Designing a nanobody against a Veillonella phage repressor

The surface this nanobody covers on its target, a phage repressor protein from Veillonella, is made of helices and neighbouring loops, with charged side chains lying beside small nonpolar ones. None of these binders has been made or tested, so every structure and outcome here is a prediction.

The target sequence is: MDVQALKAKILSCGYNIVEFSDRVGIDRSTFYRRLDKDGNNFTIEEALRIKAVLSLTDSEAYSIFLSK

The starting nanobody sequence is: QVQLVESGGGLVQTGGSLRLSCAASGRTSSINDMGWFRQAPGKEREFVSSIIWRNGYPFYANSVKGRFTISRDNAKNTVYLQMNSLKAEDTAVYYCAALANPKGRFNSPSSYDYWGQGTQVTVSS

Folding the sequences together gives this model.
């Protein structure tokens, strides 16, 4: 996934990483580890929560979560 | 200021269904999430379900997944909790709550700014 695009979108929506992990209900140490590991370990449910909270379009979600 | 009014509580047999409603009034444009919490006697208030107001995305406590469904009616500023397959363990006072801070944690009572007075749900065998 595109970790840098995800981080950029989180910041542009007014969150820091800790605030965002709380908002989506993912433990903050887990969230940091997933970001550090290229984000490949997010579950589908977690990705859907992230999409909903950030109001991602389908195209944006594809670019972030399913990119090389 | 937001006011929340719950309705729909009552007595029902195990396996039965109830539908709770919560109507919001006042400065409702400040609401980001609406949710349901419950409290049994002698226990802490616990998260049941919530919904992101702008897009309808739901969250559920594991204990109610598959049995309860949260929904909204934006035109009426109302959230609903459809409770199916009720168990004795679901007996509690159910509170409607509204979260105004977009950074608040969806399942933490301390994140919610407005609370209803509660409606009793009693599940008997």
């Amino acid at each position: 996934m595109d970790v840098q695009a995800l981080k950029a979108k989180i910041l542009s929506c007014g969150y820091n990483i800790v605030e965002f992990s709380d908002r989506v209900g993912i433990d903050r140490s887990t969230f940091y580890r997933r970001l550090d590991k290229d984000g490949n370990n997010f579950t589908i449910e977690e990705a859907l929560r992230i999409k909903a909270v950030l109001s991602l379009t389908d195209s944006e979600a594809y670019s972030i979560f399913l990119s090389k | 200021q937001v006011q929340l009014v719950e309705s729909g509580g009552g007595l029902v047999q195990t396996g039965g269904s109830l539908r709770l409603s919560c109507a919001a009034s006042g400065r409702t444009s400040s609401i980001n999430d609406m949710g349901w919490f419950r409290q049994a006697p002698g226990k802490e208030r616990e998260f049941v379900s919530s919904i992101i107001w702008r897009n309808g995305y739901p969250f559920y406590a594991n204990s109610v997944k598959g049995r309860f469904t949260i929904s909204r009616d934006n035109a009426k500023n109302t959230v609903y909790l459809q409770m199916n397959s009720l168990k004795a363990e679901d007996t509690a006072v159910y509170y409607c709550a509204a979260l105004a801070n977009p950074k608040g944690r969806f399942n933490s009572p301390s994140s919610y700014d407005y609370w209803g007075q509660g409606t009793q749900v009693t599940v008997s065998s």

Residues are numbered sequentially along each chain, not by an antibody scheme. Each round mutates the template, meaning the best nanobody so far, within its binding loops: CDR1, CDR2 and CDR3.

What happens with aspartate in place of Ile52, leucine in place of Lys103 and glutamine in place of Phe106? The variant is predicted to bind more weakly than the start, which remains the template. Neither can be placed reliably on the target, so contacts cannot explain the effect of these CDR2 and CDR3 mutations.

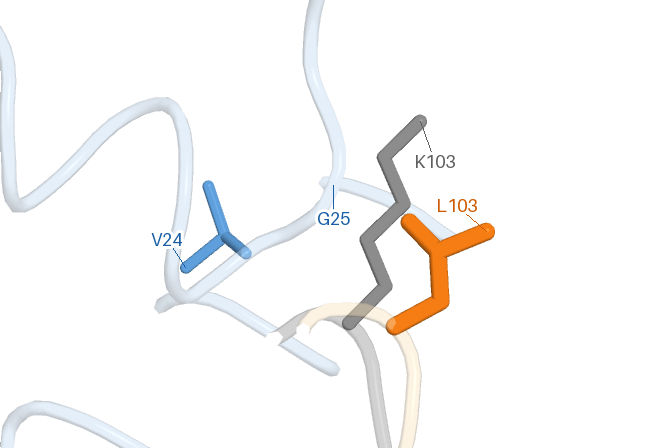
Leucine (orange) in place of Lys103 (gray) is shown with target Val24 and Gly25 (blue), the old binder laid onto the new pose. Throughout, dashed lines are the polar contacts of just the one model drawn; a bond that most other predictions lack is treated as absent in the text.

What about leucine in place of Ile52, alone? Predicted affinity is about the same, and the template stays. Leu52 rests against the target's Ala52 and Val53, a reasonable nonpolar pairing, but one that brings no clear advantage here.

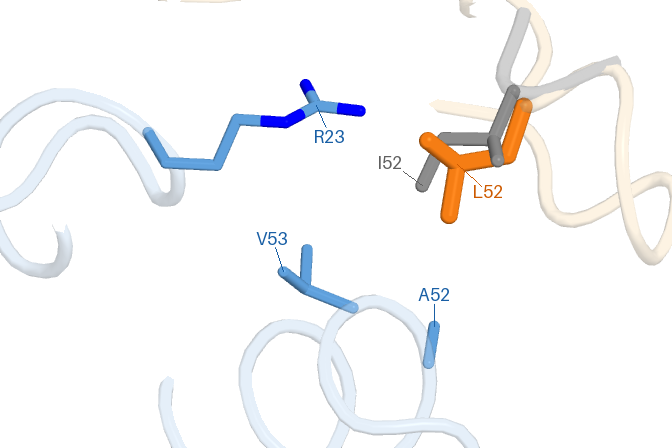
Leucine in place of Ile52 appears with target Arg23, Ala52 and Val53.

And if leucine in place of Ile52 comes with serine in place of Asn32 and lysines in place of Leu99 and Arg105? This combination is expected to enhance affinity, and it becomes the template. Unlike the start, it has a credible binding position: Leu52 meets target Ala52 and Val53, while Lys105 lies against target Asp22. Ser32 in CDR1 makes no lasting contact, and Lys99 sits near the target's Arg23, where like charges could repel. No single mutation can take the credit.

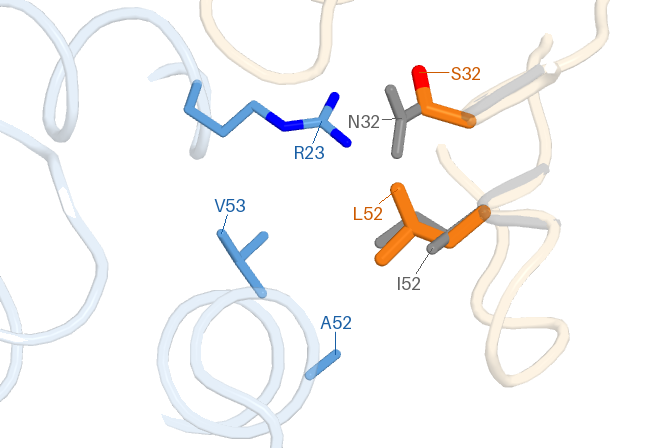
Leucine in place of Ile52 and serine in place of Asn32 are shown with target Arg23, Ala52 and Val53.

How does the design fare with tyrosine in place of Arg54, valine in place of Tyr57 and leucine in place of Phe106? It is far inferior by the score. In the template, Arg54 hydrogen-bonds to target Ser55, Tyr57 lies across target Leu48, Arg49 and Ala52, and Phe106 covers target Val24 and Gly25. The variant has no dependable placement. Valine may be too short to replace the tyrosine ring, though this round does not isolate it.

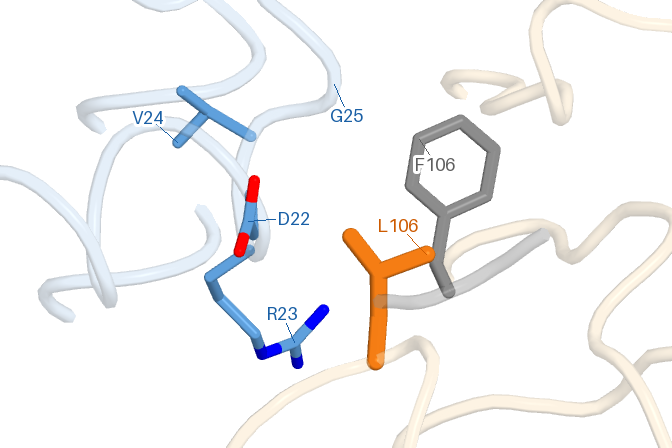
Leucine in place of Phe106 is drawn with target Asp22, Arg23, Val24 and Gly25.

What of asparagine in place of Arg54, valine in place of Ala100 and leucine in place of Phe106? This design is predicted to bind more tightly, and all three mutations enter the template. Leu106 keeps phenylalanine's contact with target Gly25, gives up Val24, and forms a hydrogen bond between its backbone and that of target Asp22. Asn54 only grazes target Ser55, position 100 still has no stable contact, and binder Pro102 loses its backbone hydrogen bond to target Tyr15. The new backbone pairing may outweigh these losses. Leu106 also now looks an unlikely sole cause of the previous round's drop.

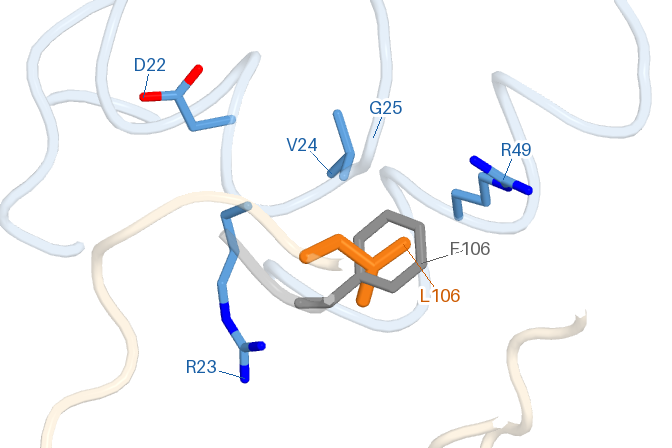
Leucine in place of Phe106 appears with target Asp22, Arg23, Val24, Gly25 and Arg49.

What does tryptophan do in place of Leu52? It is expected to reduce affinity sharply. Leucine fits against the target's Ala52 and Val53, whereas the tryptophan variant finds no convincing position. The large double ring probably needs more room than this helix face allows.

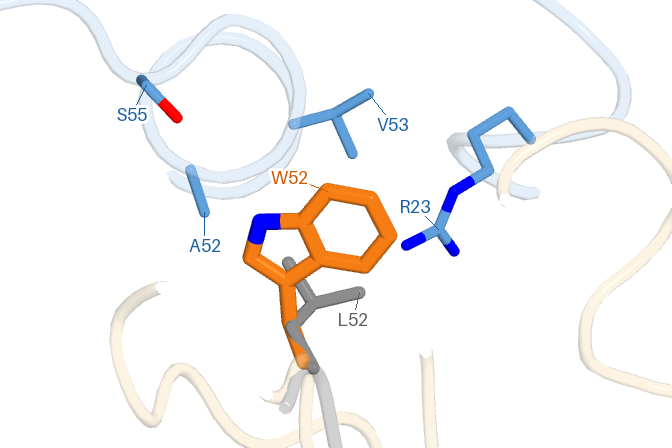
Tryptophan in place of Leu52 is shown with target Arg23, Ala52, Val53 and Ser55.

What follows from isoleucine in place of Leu52, with tyrosines in place of Asn55 and Lys103? The result is expected to be a much weaker binder, and its placement is uncertain. Besides altering the contact with target Ala52 and Val53, the round removes polar side chains with specific partners. Asn55 hydrogen-bonds to the backbone of target Ala52. Lys103 bonds to the backbone of target Gly14, leans on Tyr15 and Glu19, and forms a salt bridge with that glutamate. Tyrosine cannot supply the charge, which may account for part of the loss.

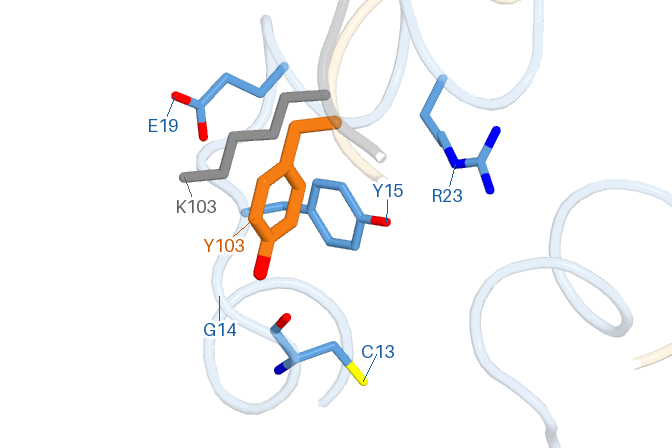
Tyrosine in place of Lys103, laid onto the earlier pose, appears with target Gly14, Tyr15 and Glu19.

How about glutamine in place of Asn55, phenylalanine in place of Tyr57, leucine in place of Gly104 and valine in place of Leu106? Binding is predicted to be far weaker, with no trustworthy model of the complex. The CDR2 mutations lengthen the amide that reaches target Ala52 and remove the hydroxyl from the ring beside it. In CDR3, Gly104 only brushes target Asp22 and Arg23, so added bulk there might disturb the nearby backbone bond of residue 106. Any of the four could contribute.

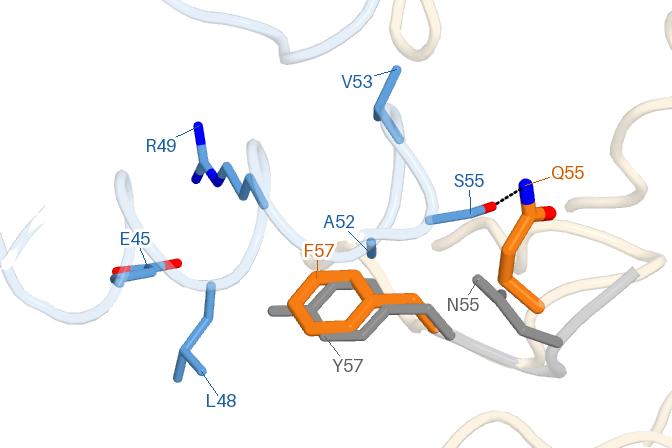
Phenylalanine in place of Tyr57 and glutamine in place of Asn55 are drawn with target Leu48, Arg49, Ala52 and Ser55.

What is the effect of tryptophan in place of Asn55? By the score, it is greatly inferior. The small amide that bonds to the backbone of target Ala52 is gone, and the nanobody's position becomes unclear. Because the mutation comes alone, it shows that this position is sensitive, although the lost bond and the added bulk cannot be separated.

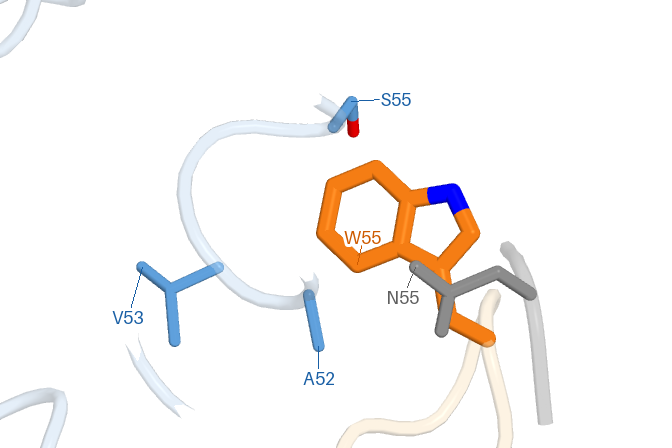
Tryptophan in place of Asn55 appears with target Ala52, Val53 and Ser55.

Where do serine in place of Asp33, phenylalanine in place of Tyr57 and valine in place of Phe59 lead? They are expected to reduce affinity greatly, leaving no reliable binding arrangement. The template's Asp33 forms a salt bridge with target Arg23, and the rings of Tyr57 and Phe59 both rest on target Arg49. Losing the charge or shrinking that aromatic cover could each be costly.

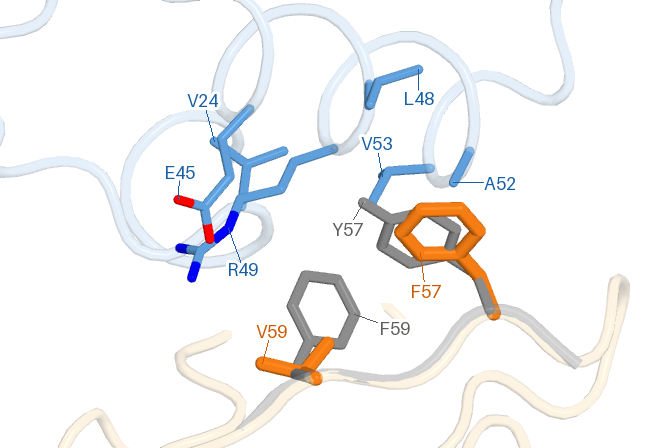
Phenylalanine in place of Tyr57 and valine in place of Phe59, laid onto the earlier pose, appear with target Leu48, Arg49 and Ala52.

What changes with threonine in place of Leu106? The nanobody is predicted to bind more weakly. The backbone bond to target Asp22 and the contact with Gly25 give way to a faint touch on Asp22 and Arg23. Threonine branches close to the backbone and may shift the loop, which is one way a side chain can affect a bond it does not itself make. Binder Lys65 also leaves the like charge of target Arg49, but any relief seems insufficient.

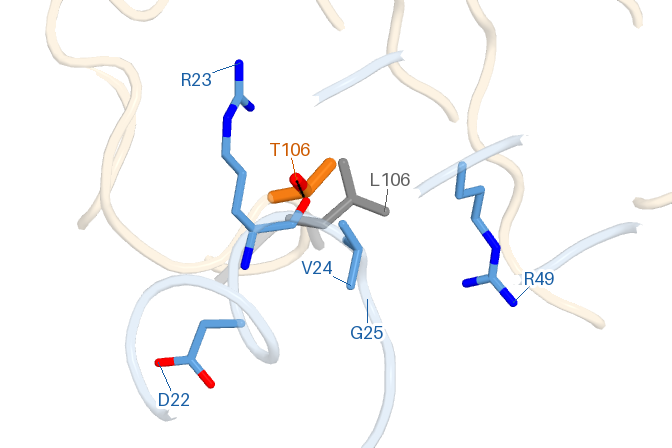
Threonine in place of Leu106 is shown with target Asp22, Arg23 and Gly25.

What comes of glycine in place of Asn107? The design is far superior by the score and becomes the template. Neither residue makes steady contact with the target, yet binder Pro102 regains its backbone hydrogen bond to target Tyr15. Glycine permits backbone angles that strain other residues, so it may let CDR3 settle into a better fit. Direct contacts at position 107 offer no explanation.

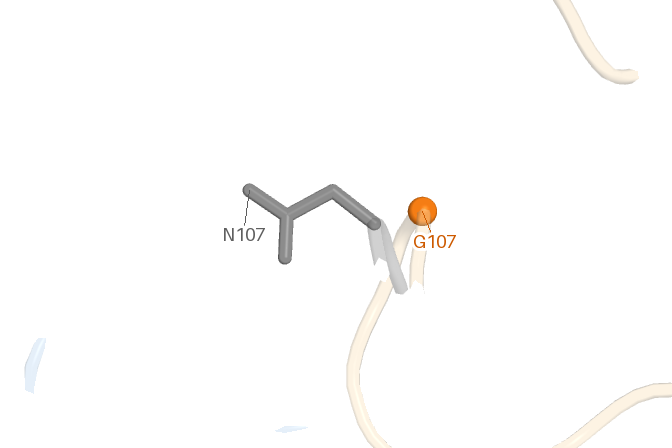
Glycine in place of Asn107 is shown with no target residue near enough to draw.

What happens with serine in place of Leu52, histidine in place of Asn54, lysine in place of Phe59 and tryptophan in place of Pro102? This is expected to be a far weaker binder, and it has no well-defined position. In the template, Asn54 now hydrogen-bonds to target Ser55, and the Pro102 backbone bonds to target Tyr15 and Arg23. Both arrangements could suffer. Serine also offers target Ala52 and Val53 less nonpolar surface, while lysine puts a positive charge where a ring meets target Arg49.

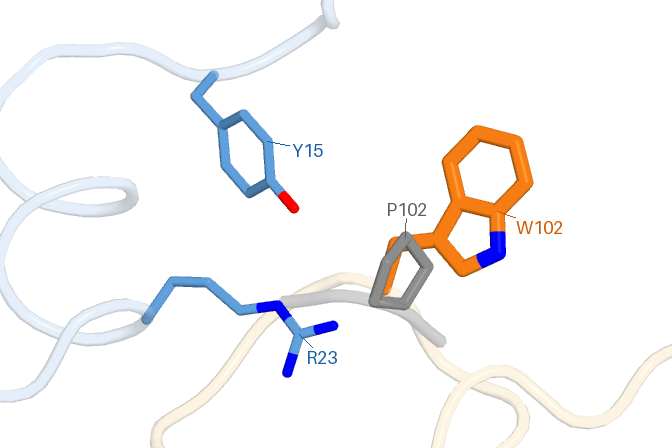
Tryptophan in place of Pro102, laid onto the earlier pose, appears with target Tyr15 and Arg23.

How do glutamate in place of Asp33, isoleucine in place of Leu52, tyrosine in place of Phe59 and leucine in place of Lys103 compare? Together they are far inferior by the score, and no clear complex emerges. The first three largely preserve side-chain chemistry, whereas leucine cannot make lysine's bonds to target Gly14 and Glu19. That makes position 103 a suspect, though small shape changes can matter too.

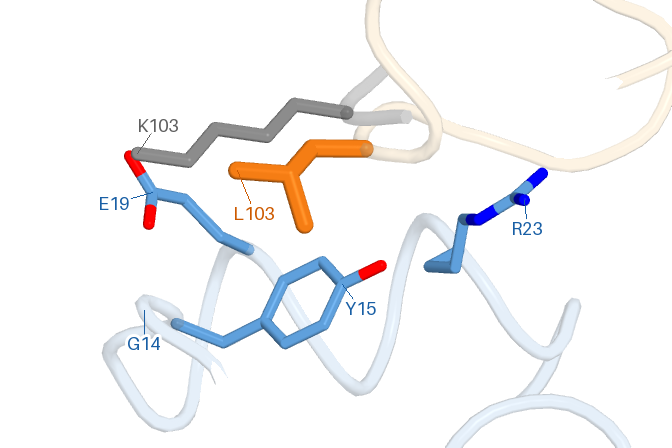
Leucine in place of Lys103, laid onto the earlier pose, is drawn with target Gly14, Tyr15 and Glu19.

What about tryptophan in place of Phe59? It is predicted to make the nanobody bind much more weakly. The larger ring contacts target Val53 instead of Arg49, and binder Pro102 loses its bond to target Tyr15. A mutation in CDR2 thus appears to disturb the seating of CDR3.

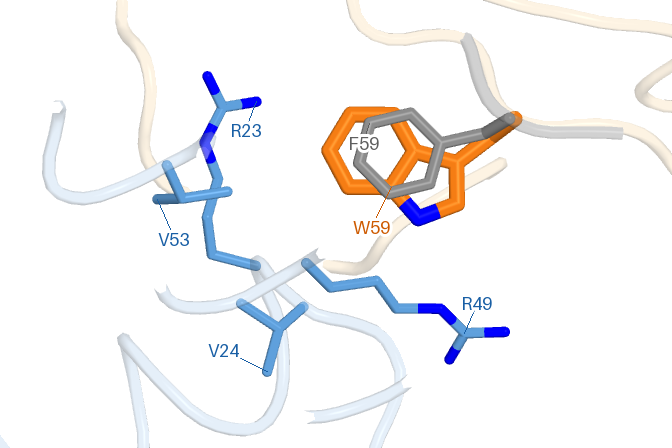
Tryptophan in place of Phe59 is shown with target Arg23, Val24, Arg49 and Val53.

What results from glutamates in place of Ser32 and Asp33, valine in place of Asn55 and tyrosine in place of Pro102? They are expected to reduce affinity. Glu33 keeps the salt bridge to target Arg23, though Glu32 loses serine's light touch there. Tyr102 retains proline's backbone bonds, adds one to the backbone of target Gly14, and lies against Gly14 and Tyr15. However, Val55 touches target Ala52 without hydrogen-bonding, and binder Asn54 loses its bond to target Ser55. The CDR2 losses may outweigh the added contacts.

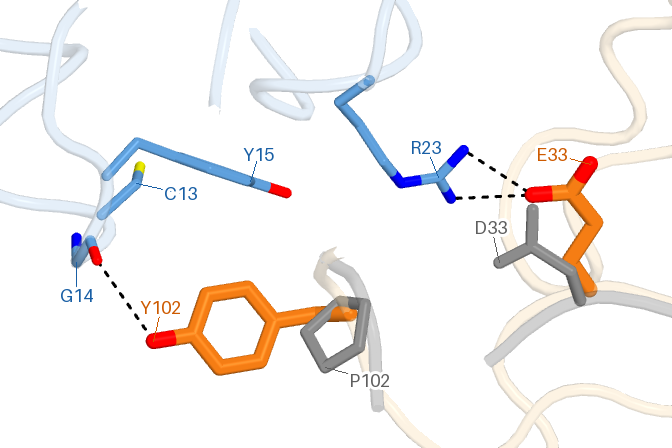
Tyrosine in place of Pro102 and glutamate in place of Asp33 appear with target Gly14, Tyr15 and Arg23.

What does histidine do in place of Lys105? The variant is expected to be a much weaker binder. Both residues lie against target Asp22, but histidine is mostly uncharged at neutral pH and may complement that acid less well. The bond between binder Pro102 and target Tyr15 also disappears, suggesting a shift in the loop.

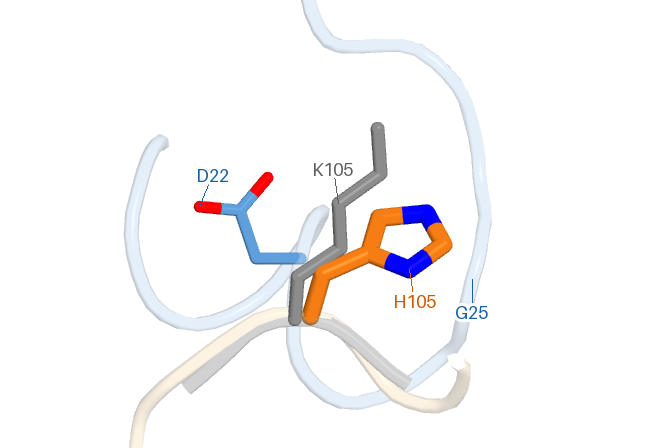
Histidine in place of Lys105 is drawn with target Asp22 and Gly25.

The best design overall is the template that gains Gly107 and also carries Ser32, Leu52, Asn54, Lys99, Val100, Lys105 and Leu106. It is predicted to bind far more tightly than the start, through a confidently modelled interface.

Its sequence is: QVQLVESGGGLVQTGGSLRLSCAASGRTSSISDMGWFRQAPGKEREFVSSILWNNGYPFYANSVKGRFTISRDNAKNTVYLQMNSLKAEDTAVYYCAAKVNPKGKLGSPSSYDYWGQGTQVTVSS

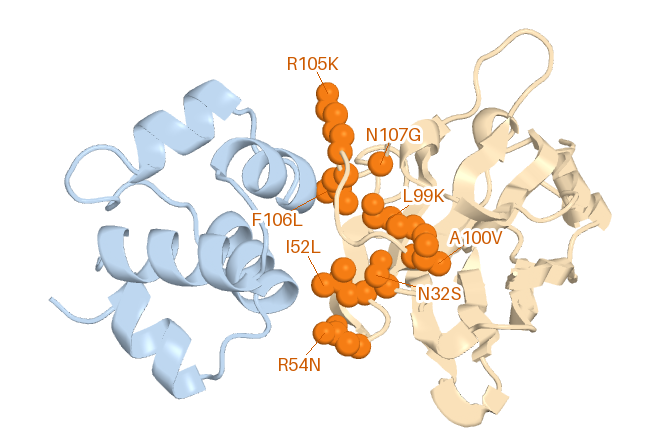
The whole final complex shows the target in pale blue and the binder in pale orange, with side chains that differ from the start as orange spheres.

What, then, does this target want from a binder? Along its helix from Leu48 to Val53, the predictions favor a closely fitted CDR2, with a medium-sized nonpolar residue at Leu52 and aromatic rings at Tyr57 and Phe59. The small amides of Asn54 and Asn55 bond to target Ser55 and the Ala52 backbone, respectively. Charges pair up around this patch: binder Asp33 with target Arg23, binder Lys103 with target Glu19, and the framework's Lys65 with target Glu45. These salt bridges are never probed by a single mutation, so their individual worth is uncertain.

In CDR3, the predictions favor lysine at 105 beside target Asp22, leucine at 106 with its backbone paired to that same residue, and glycine at 107, which may help the Pro102 backbone reach target Tyr15. They argue against tryptophan at binder positions 52, 55 and 59, histidine at 105 and threonine at 106. On this surface, they tend to reward a well-fitted loop over larger side chains.